Tuning a nanobody against a Streptomyces antibiotic biosynthesis monooxygenase

The surface covered by this nanobody lay mostly along one helix of its target, an antibiotic biosynthesis monooxygenase from Streptomyces. The patch began in a short loop, crossed a nonpolar stretch of leucine, alanine and proline, and ended in a more polar group of threonine, histidine and glutamate.

Target sequence: MMTAVRVLLWHRAPAEGLAPLLTAYHEVSARLAGLPGLVRNELLVSPHDPDSVVIASEWADLTAYRAWEDDPAHRDISAPLRPFRDPERSPAWQVLEVVAEH

Starting nanobody: EVQLQASGGGFVQPGGSLRLSCAASGATFSTILTGWFRQAPGKEREFVSAIIPLSGEQHYYADSVKGRFTISRDNSKNTVYLQMNSLRAEDTATYYCAWIVPTKGRPAELYWGQGTQVTVSS

In silico complex, binder last:
């Protein structure tokens, strides 16, 4: 029951560059602060494809992540990031359980 | 805590110019992002311009303002500027500055200024 979860949310920087995506990320992340089971939240940019952006979060377990996913406020809180979702990736997210680490 | 004071808005005829200023106060000496957004009545907030001081300081502009607006920063005054030339009626909006500032031992924080009105009308 206590298997840590990693969530990858795939985005693309708009033609204007990273700034509007970075601003939206911080707005959303401020509203996520203190959610039960949210351990870590990061925005990652690829040095090999600077327009490729991943928002990676770590959750204490799948139950915590599902509680957030099913939260009635989920859509409104995450809305600022929706315009930046990677349209070429289907699905644009991946939920992973950690089964080994060093 | 950082406080942002935006100023320089006003009324101007089409083709005119304005220079917006956004001064930061409080305990900040570095930034991840400084920039400008705007919101017209009945419309959603939209990106205008930003400076990201990474890998040789990069300046960004929305397509609608490229060639007309110039963003700059004076680090000695902890102030970011937006020079707006060749103003058009569609530039009418409340302009908000935004700063993303590192914090000690915590995630970076996003701060917004109060906003300054720009009205472009004959």
């Amino acid at each position: 029951m206590m298997t840590a979860v990693r969530v990858l949310l795939w985005h693309r920087a708009p033609a204007e560059g990273l700034a509007p995506l970075l601003t939206a990320y911080h707005e959303v992340s401020a509203r996520l602060a203190g959610l039960p089971g949210l351990v870590r939240n990061e925005l990652l940019v690829s040095p090999h494809d600077p327009d490729s952006v991943v928002i990676a979060s770590e959750w204490a377990d799948l139950t915590a992540y599902r509680a957030w996913e099913d939260d009635p406020a989920h859509r409104d809180i995450s809305a600022p990031l929706r315009p930046f979702r990677d349209p070429e990736r289907s699905p644009a997210w991946q939920v992973l359980e950690v089964v080994a680490e060093h | 805590e950082v406080q942002l004071q935006a100023s320089g808005g006003g009324f101007v005829q089409p083709g005119g110019s304005l220079r917006l200023s956004c001064a930061a106060s409080g305990a900040t000496f570095s930034t991840i992002l400084t920039g400008w957004f705007r919101q017209a009545p009945g419309k959603e907030r939209e990106f205008v311009s930003a400076i990201i001081p990474l890998s040789g300081e990069q300046h960004y502009y929305a397509d609608s303002v490229k060639g007309r607006f110039t963003i700059s920063r004076d680090n000695s005054k902890n102030t970011v500027y937006l020079q707006m030339n060749s103003l058009r009626a569609e530039d009418t909006a409340t302009y908000y500055c935004a700063w993303i500032v590192p914090t000690k031992g915590r995630p970076a924080e996003l701060y917004w200024g109060q906003g300054t009105q720009v009205t472009v009308s004959s």

Every structure and binding outcome described here was predicted by computer, and none was measured. Residues are numbered sequentially along each chain, without an antibody numbering scheme.

In the starting model, the binder's L33 in CDR1 lay against target A19 and L22, and I52 in CDR2 against L18 and A19. From CDR3, I100 met target L22 and H26, while L110 covered T23, H26 and E27. The binder's framework took part too: F37 and W112 rested on target T23, F47 on E16, A19 and P20, and Y60 on G17, while R45 formed a salt bridge with E27. A script chose the substitutions, and each candidate was built from and compared with the current lead, the best design up to that point.

The first candidate, P53K+E109K, made the modelled interaction much stronger. Neither position 53 in CDR2 nor 109 in CDR3 kept a steady contact with the target before or after, although binder Y60 gained one with target E16. The pair removed a rigid proline and added positive charge, which might suit a site bearing glutamates, but the contacts did not explain so large a gain. This candidate became the current lead.

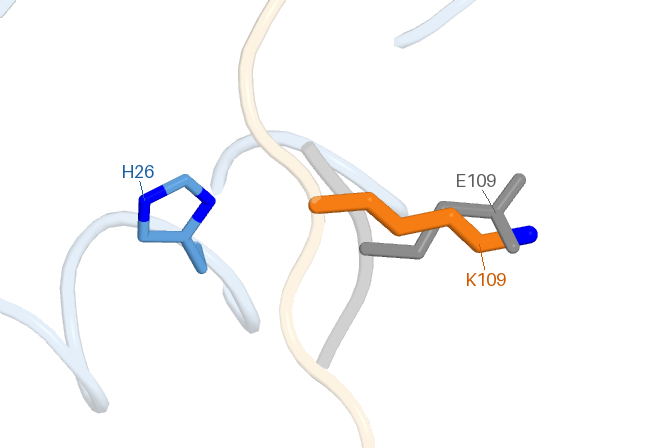
E109K is shown with target H26, with the old side chain in gray, the new one in orange and the target residue in blue. Throughout, dashed lines are the polar contacts of just the one model drawn; the description keeps to bonds found in a majority of the models.

With T34S+A108S, the modelled interaction became stronger. Position 34 in CDR1 made no lasting target contact in either form. In CDR3, A108 had only grazed target H26, whereas serine hydrogen-bonded to it, and binder F37 also gained contact with target A19. A small hydroxyl-bearing side chain is a natural partner for histidine, so the new bond plausibly helped, though neither substitution was tested alone. Both were carried forward.

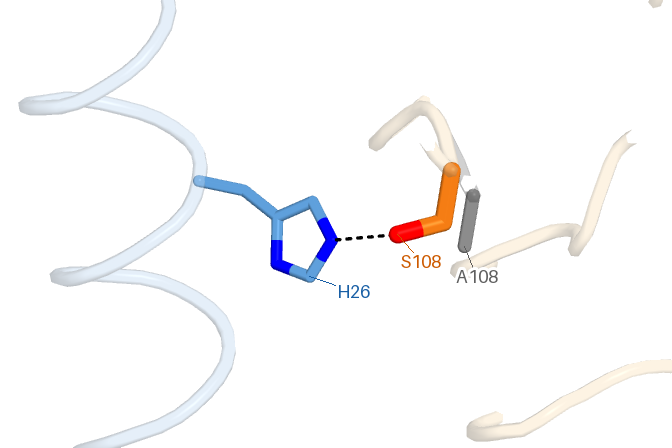
A108S is shown beside target H26.

L54Y+S108G gave a much weaker modelled interaction. In CDR2, L54 had brushed target L18, and the tyrosine settled against V45 on a target strand. Glycine at 108 still hydrogen-bonded to target H26, through the backbone. Elsewhere, binder L33 lost target L22, F37 lost A19, and W112 lost a hydrogen bond it had been making to E27. The new contact may have come at the cost of the fit along the helix, and the lead was kept.

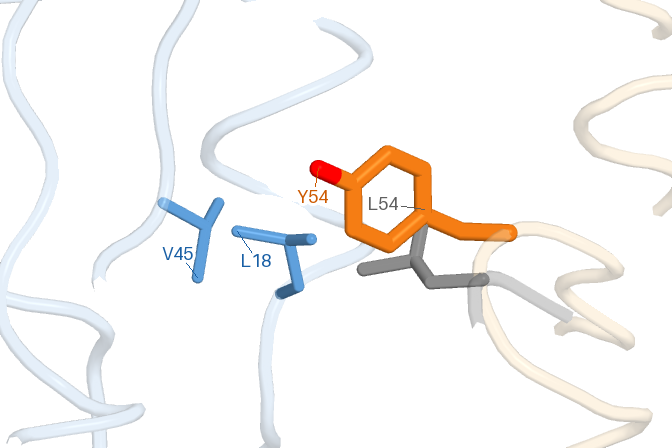
L54Y is shown with target L18 and V45.

Next came I32Y+K109H, which also left the modelled interaction far weaker. The faint contact between I32 in CDR1 and target L22 disappeared with tyrosine, while histidine at 109 skimmed target H26 just as lysine had. These small differences did not account for the result, and neither substitution was retained.

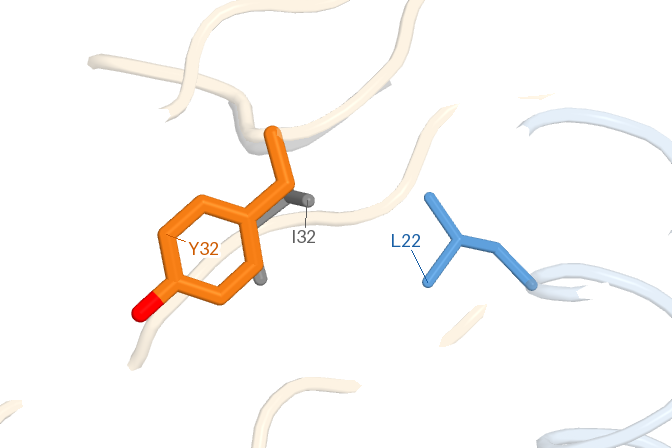
I32Y is shown with target L22.

I100S+L110E weakened the modelled interaction greatly. In the current lead, these two CDR3 side chains together covered target L22, T23, H26 and E27. The candidate could not be placed reliably on the target, so its contacts were unknown. Serine would offer less nonpolar surface, and glutamate would bring a negative charge near target E27, either of which could have been harmful.

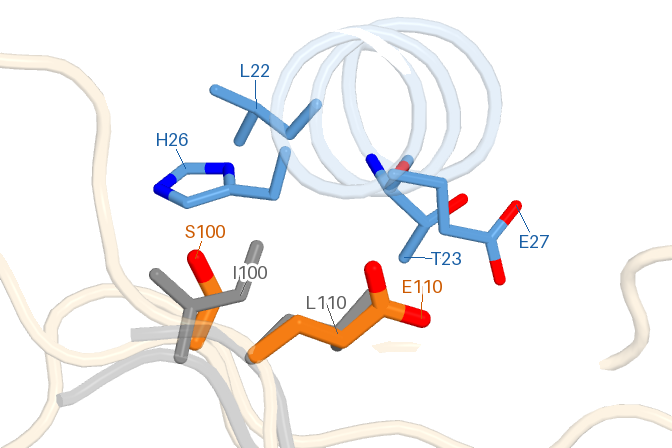
L110E and I100S are laid onto the earlier design's pose, with target L22, T23, H26 and E27.

The modelled interaction was likewise much weaker with I52L+I100H. The binder's two isoleucines had rested on target L18 and A19 and on L22 and H26, respectively, and no dependable arrangement emerged without them. Leucine moves the branch point of the side chain, while histidine introduces a polar ring, so both shape and polarity were possible causes.

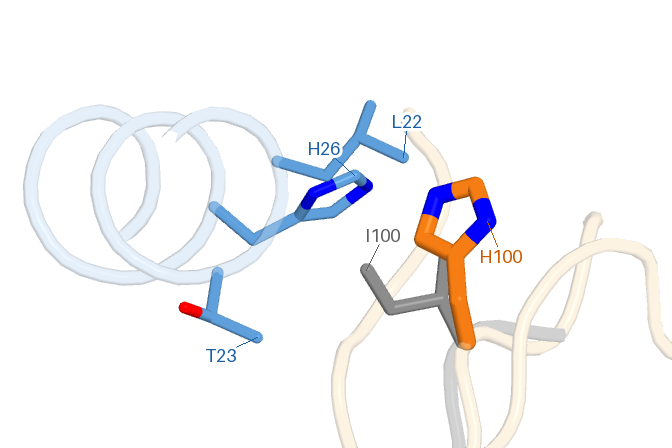
I100H is superimposed on the earlier design's pose beside target L22, T23 and H26.

For L33Y+I100L, predicted binding fell sharply. Binder L33 and I100 had shared target L22, with L33 also against A19, and the candidate's position on the helix was uncertain. A tyrosine ring may have been too large for the space beside A19, although the altered branching at 100 could also have mattered.

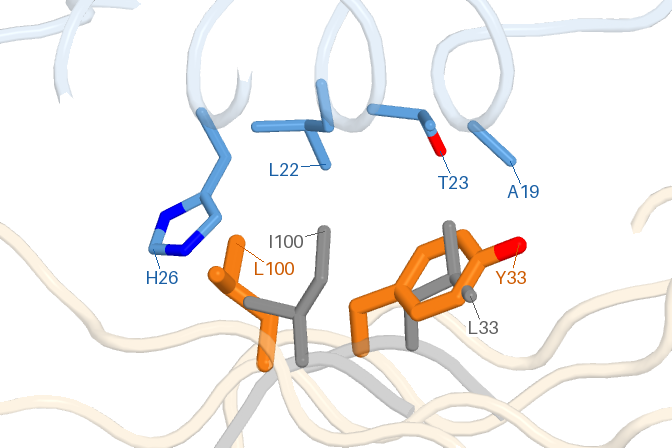
L33Y and I100L are shown with target A19, L22, T23 and H26.

L33Y+I52L made the modelled interaction much weaker as well. Both original side chains had met target A19, and the prediction gave no trustworthy placement for their replacements. Binder I100 was intact here, so changes over the nonpolar start of the helix were enough to cause a large loss. Which of the two mattered more remained open.

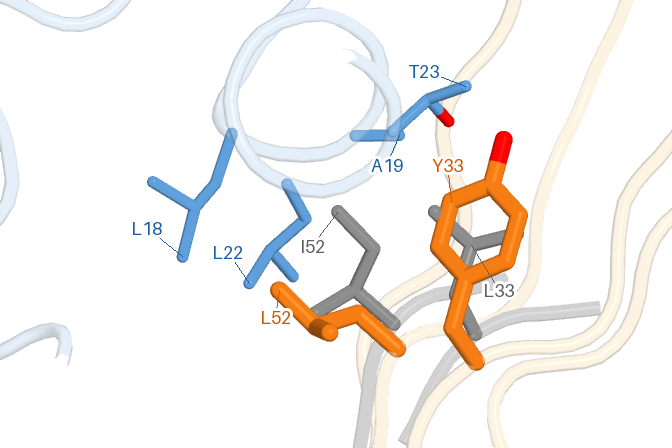
L33Y and I52L are shown with target L18, A19, L22 and T23.

Combining L33Y+I100R produced a far weaker modelled interaction. The lead's contacts with target A19, L22 and H26 gave way to a complex too uncertain to interpret. Arginine would put a long, charged side chain against nonpolar L22, but the tyrosine shared with the previous two candidates could equally have been responsible. The current lead stayed unchanged.

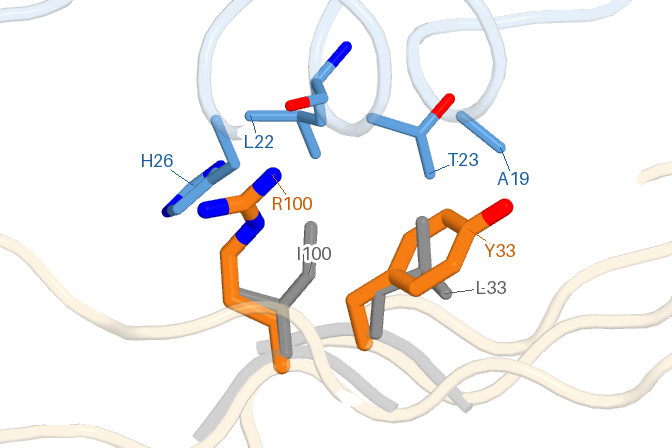
I100R and L33Y are laid onto the earlier design's pose, with target A19, L22, T23 and H26.

P102R+R106E strengthened the modelled interaction. Neither CDR3 position held a consistent target contact before or after, but binder I52 now reached target L22 as well. Removing a proline and rearranging charges may have adjusted how the loop sat, an indirect effect that the contacts could not establish. Both substitutions joined the current lead.

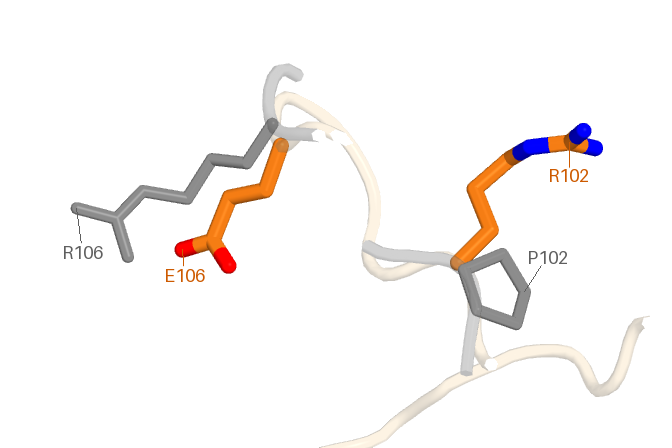
P102R and R106E are shown, with no target residue near enough to be drawn.

Against this new lead, L33W+S108F was predicted to interact much more weakly. Binder L33 had fitted against target A19 and L22, and S108 had hydrogen-bonded to H26. With two large aromatic rings in their place, no reliable binding mode was found. Crowding was a reasonable explanation, and phenylalanine also lacks serine's hydroxyl.

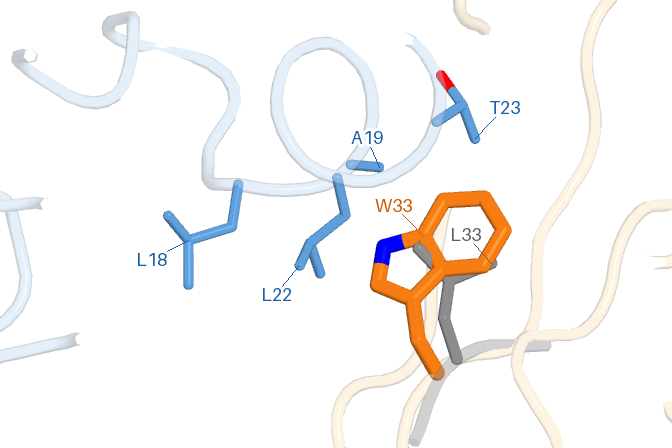
L33W is superimposed on the earlier design's pose, with target L18, A19, L22 and T23.

L33D+S108T also brought a large drop in modelled strength. The same contacts with target A19, L22 and H26 were at stake, and the nanobody's placement was again unresolved. Threonine keeps a hydroxyl but adds a methyl branch, while aspartate would set a charge against nonpolar surface. The latter looked chemically more costly, though the pair did not separate the two effects.

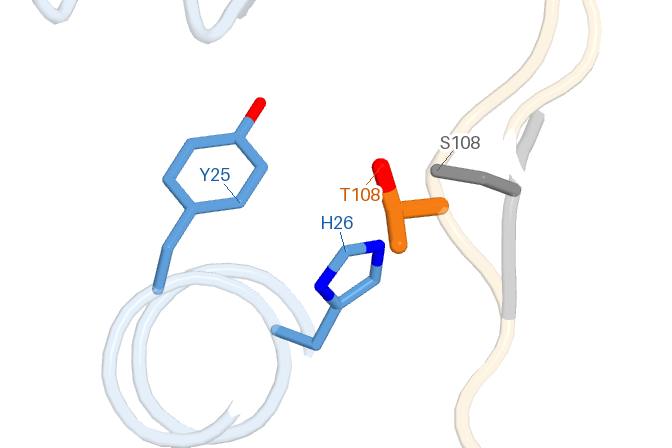
S108T is laid onto the earlier design's pose beside target Y25 and H26.

After A50P+S108I, the modelled interaction was far weaker. A50 in CDR2 had lightly touched target A19, and S108 had bonded to H26, but the new model was too doubtful to show what replaced them. Proline could have distorted the backbone at the start of CDR2, and an isoleucine side chain cannot form a hydrogen bond.

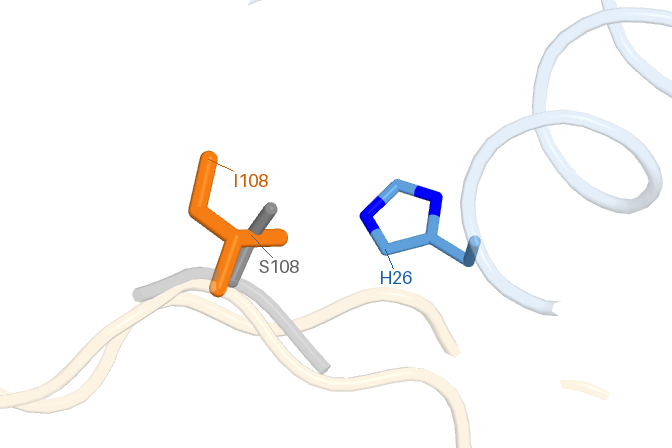
S108I is superimposed on the earlier design's pose next to target H26.

I52L+I100L led to a much weaker modelled interaction. Binder I52 had reached target L18, A19 and L22, whereas leucine kept only L18. At 100, leucine retained target L22 and H26 but gave up T23. The losses spread, with binder L33 parting from target L22, F37 from P20, and L110 from E27. Leucine and isoleucine have the same atoms and similar hydrophobicity, so the result suggested that side-chain shape mattered at one or both positions.

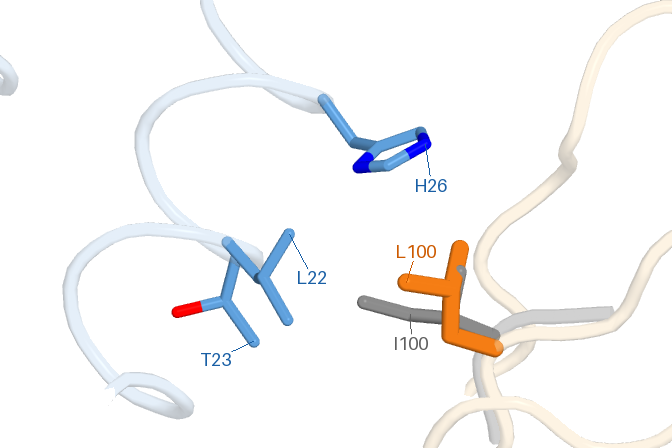
I100L is shown with target L22, T23 and H26.

Under I100T+L110V, the modelled interaction weakened markedly. Threonine at 100 held on to target L22 but lost T23 and H26, and valine at 110 kept H26 but lost T23 and E27. Binder F37 also lost target P20, I52 lost L22, and the hydrogen bond from W112 to E27 disappeared. The smaller side chains apparently could not span neighbouring turns of the helix.

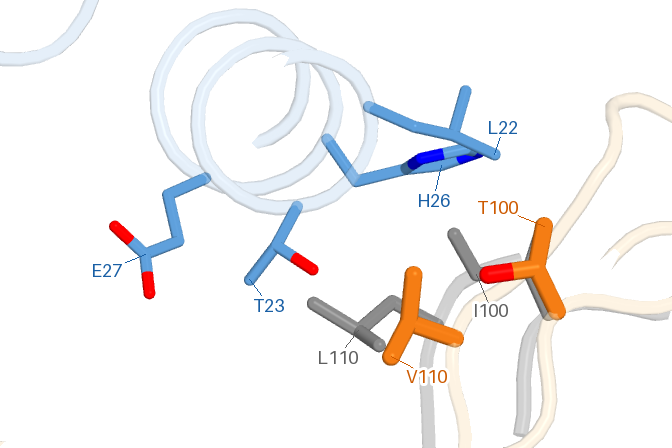
I100T and L110V are shown with target L22, T23, H26 and E27.

I32R+L110A left predicted binding much weaker. Arginine at 32 gained a glancing contact with target L22, where the lead's isoleucine now had no steady one. Alanine at 110 kept only target H26, as valine had. Binder F37 lost target A19, I52 lost L22, and W112 again lost its hydrogen bond to E27. The recurring pattern hinted that L110 supported neighbouring contacts as well as its own.

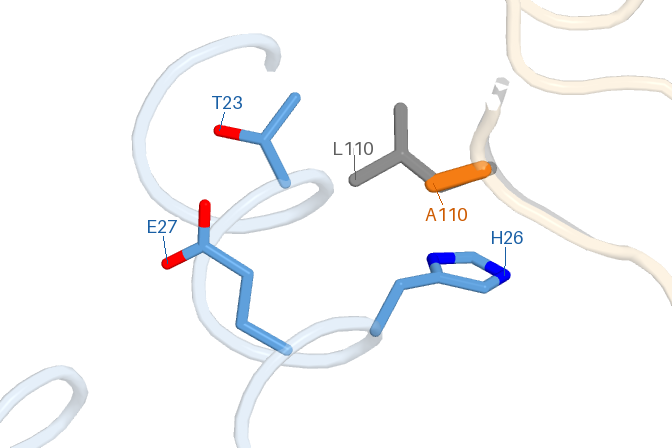
L110A is shown with target T23, H26 and E27.

With L33F+S108H, the modelled interaction became much weaker. No credible complex emerged to compare with the lead's contacts at target A19, L22 and H26. Phenylalanine is nonpolar like leucine, and histidine can hydrogen-bond like serine, but both are bulkier, which pointed to size or shape as the likely problem. The candidate was set aside.

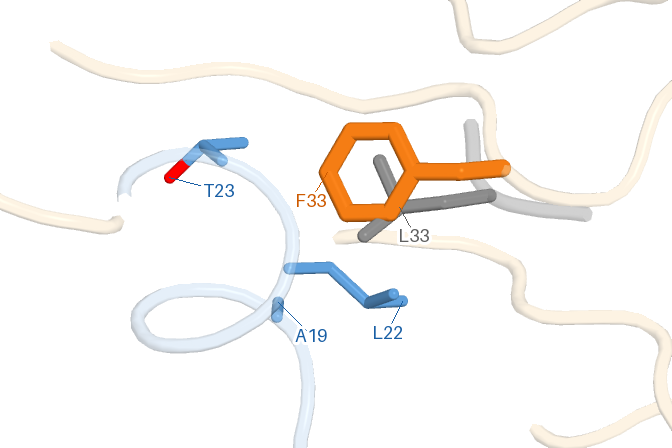
L33F is shown with target A19, L22 and T23.

The best design overall was the lead carrying T34S+P53K+P102R+R106E+A108S+E109K. Its modelled interaction was much stronger than that of the starting nanobody, and its interface was predicted with confidence.

Final nanobody: EVQLQASGGGFVQPGGSLRLSCAASGATFSTILSGWFRQAPGKEREFVSAIIKLSGEQHYYADSVKGRFTISRDNSKNTVYLQMNSLRAEDTATYYCAWIVRTKGEPSKLYWGQGTQVTVSS

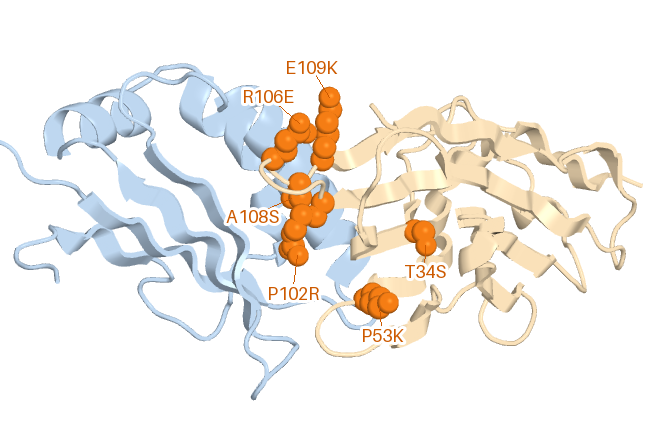
The whole final complex is shown with the target in pale blue, the binder in pale orange and the side chains that differ from the start as orange spheres.

Taken together, the predictions favored medium-sized aliphatic side chains along the target helix: binder L33 and I52 over the patch formed by L18, A19 and L22, and binder I100 and L110 over the stretch of L22, T23, H26 and E27. They also favored a small hydrogen-bonding residue, serine, at binder position 108 beside target H26. The framework positions were never varied, but F37, F47, Y60 and W112 supplied aromatic contacts, and R45 and W112 gave target E27 a salt bridge and a hydrogen bond. At the edge, binder L54 rested on target V45.

The changes to avoid, by these predictions, were rings or a negative charge at 33, leucine at 52 or 100, smaller or more polar residues at 100 and 110, and glycine or anything bulkier than serine at 108. Because substitutions always came in pairs, each of those warnings is an inference. The predicted gains came from leaving the nonpolar core intact and changing its surroundings, mostly at loop positions with no steady target contact.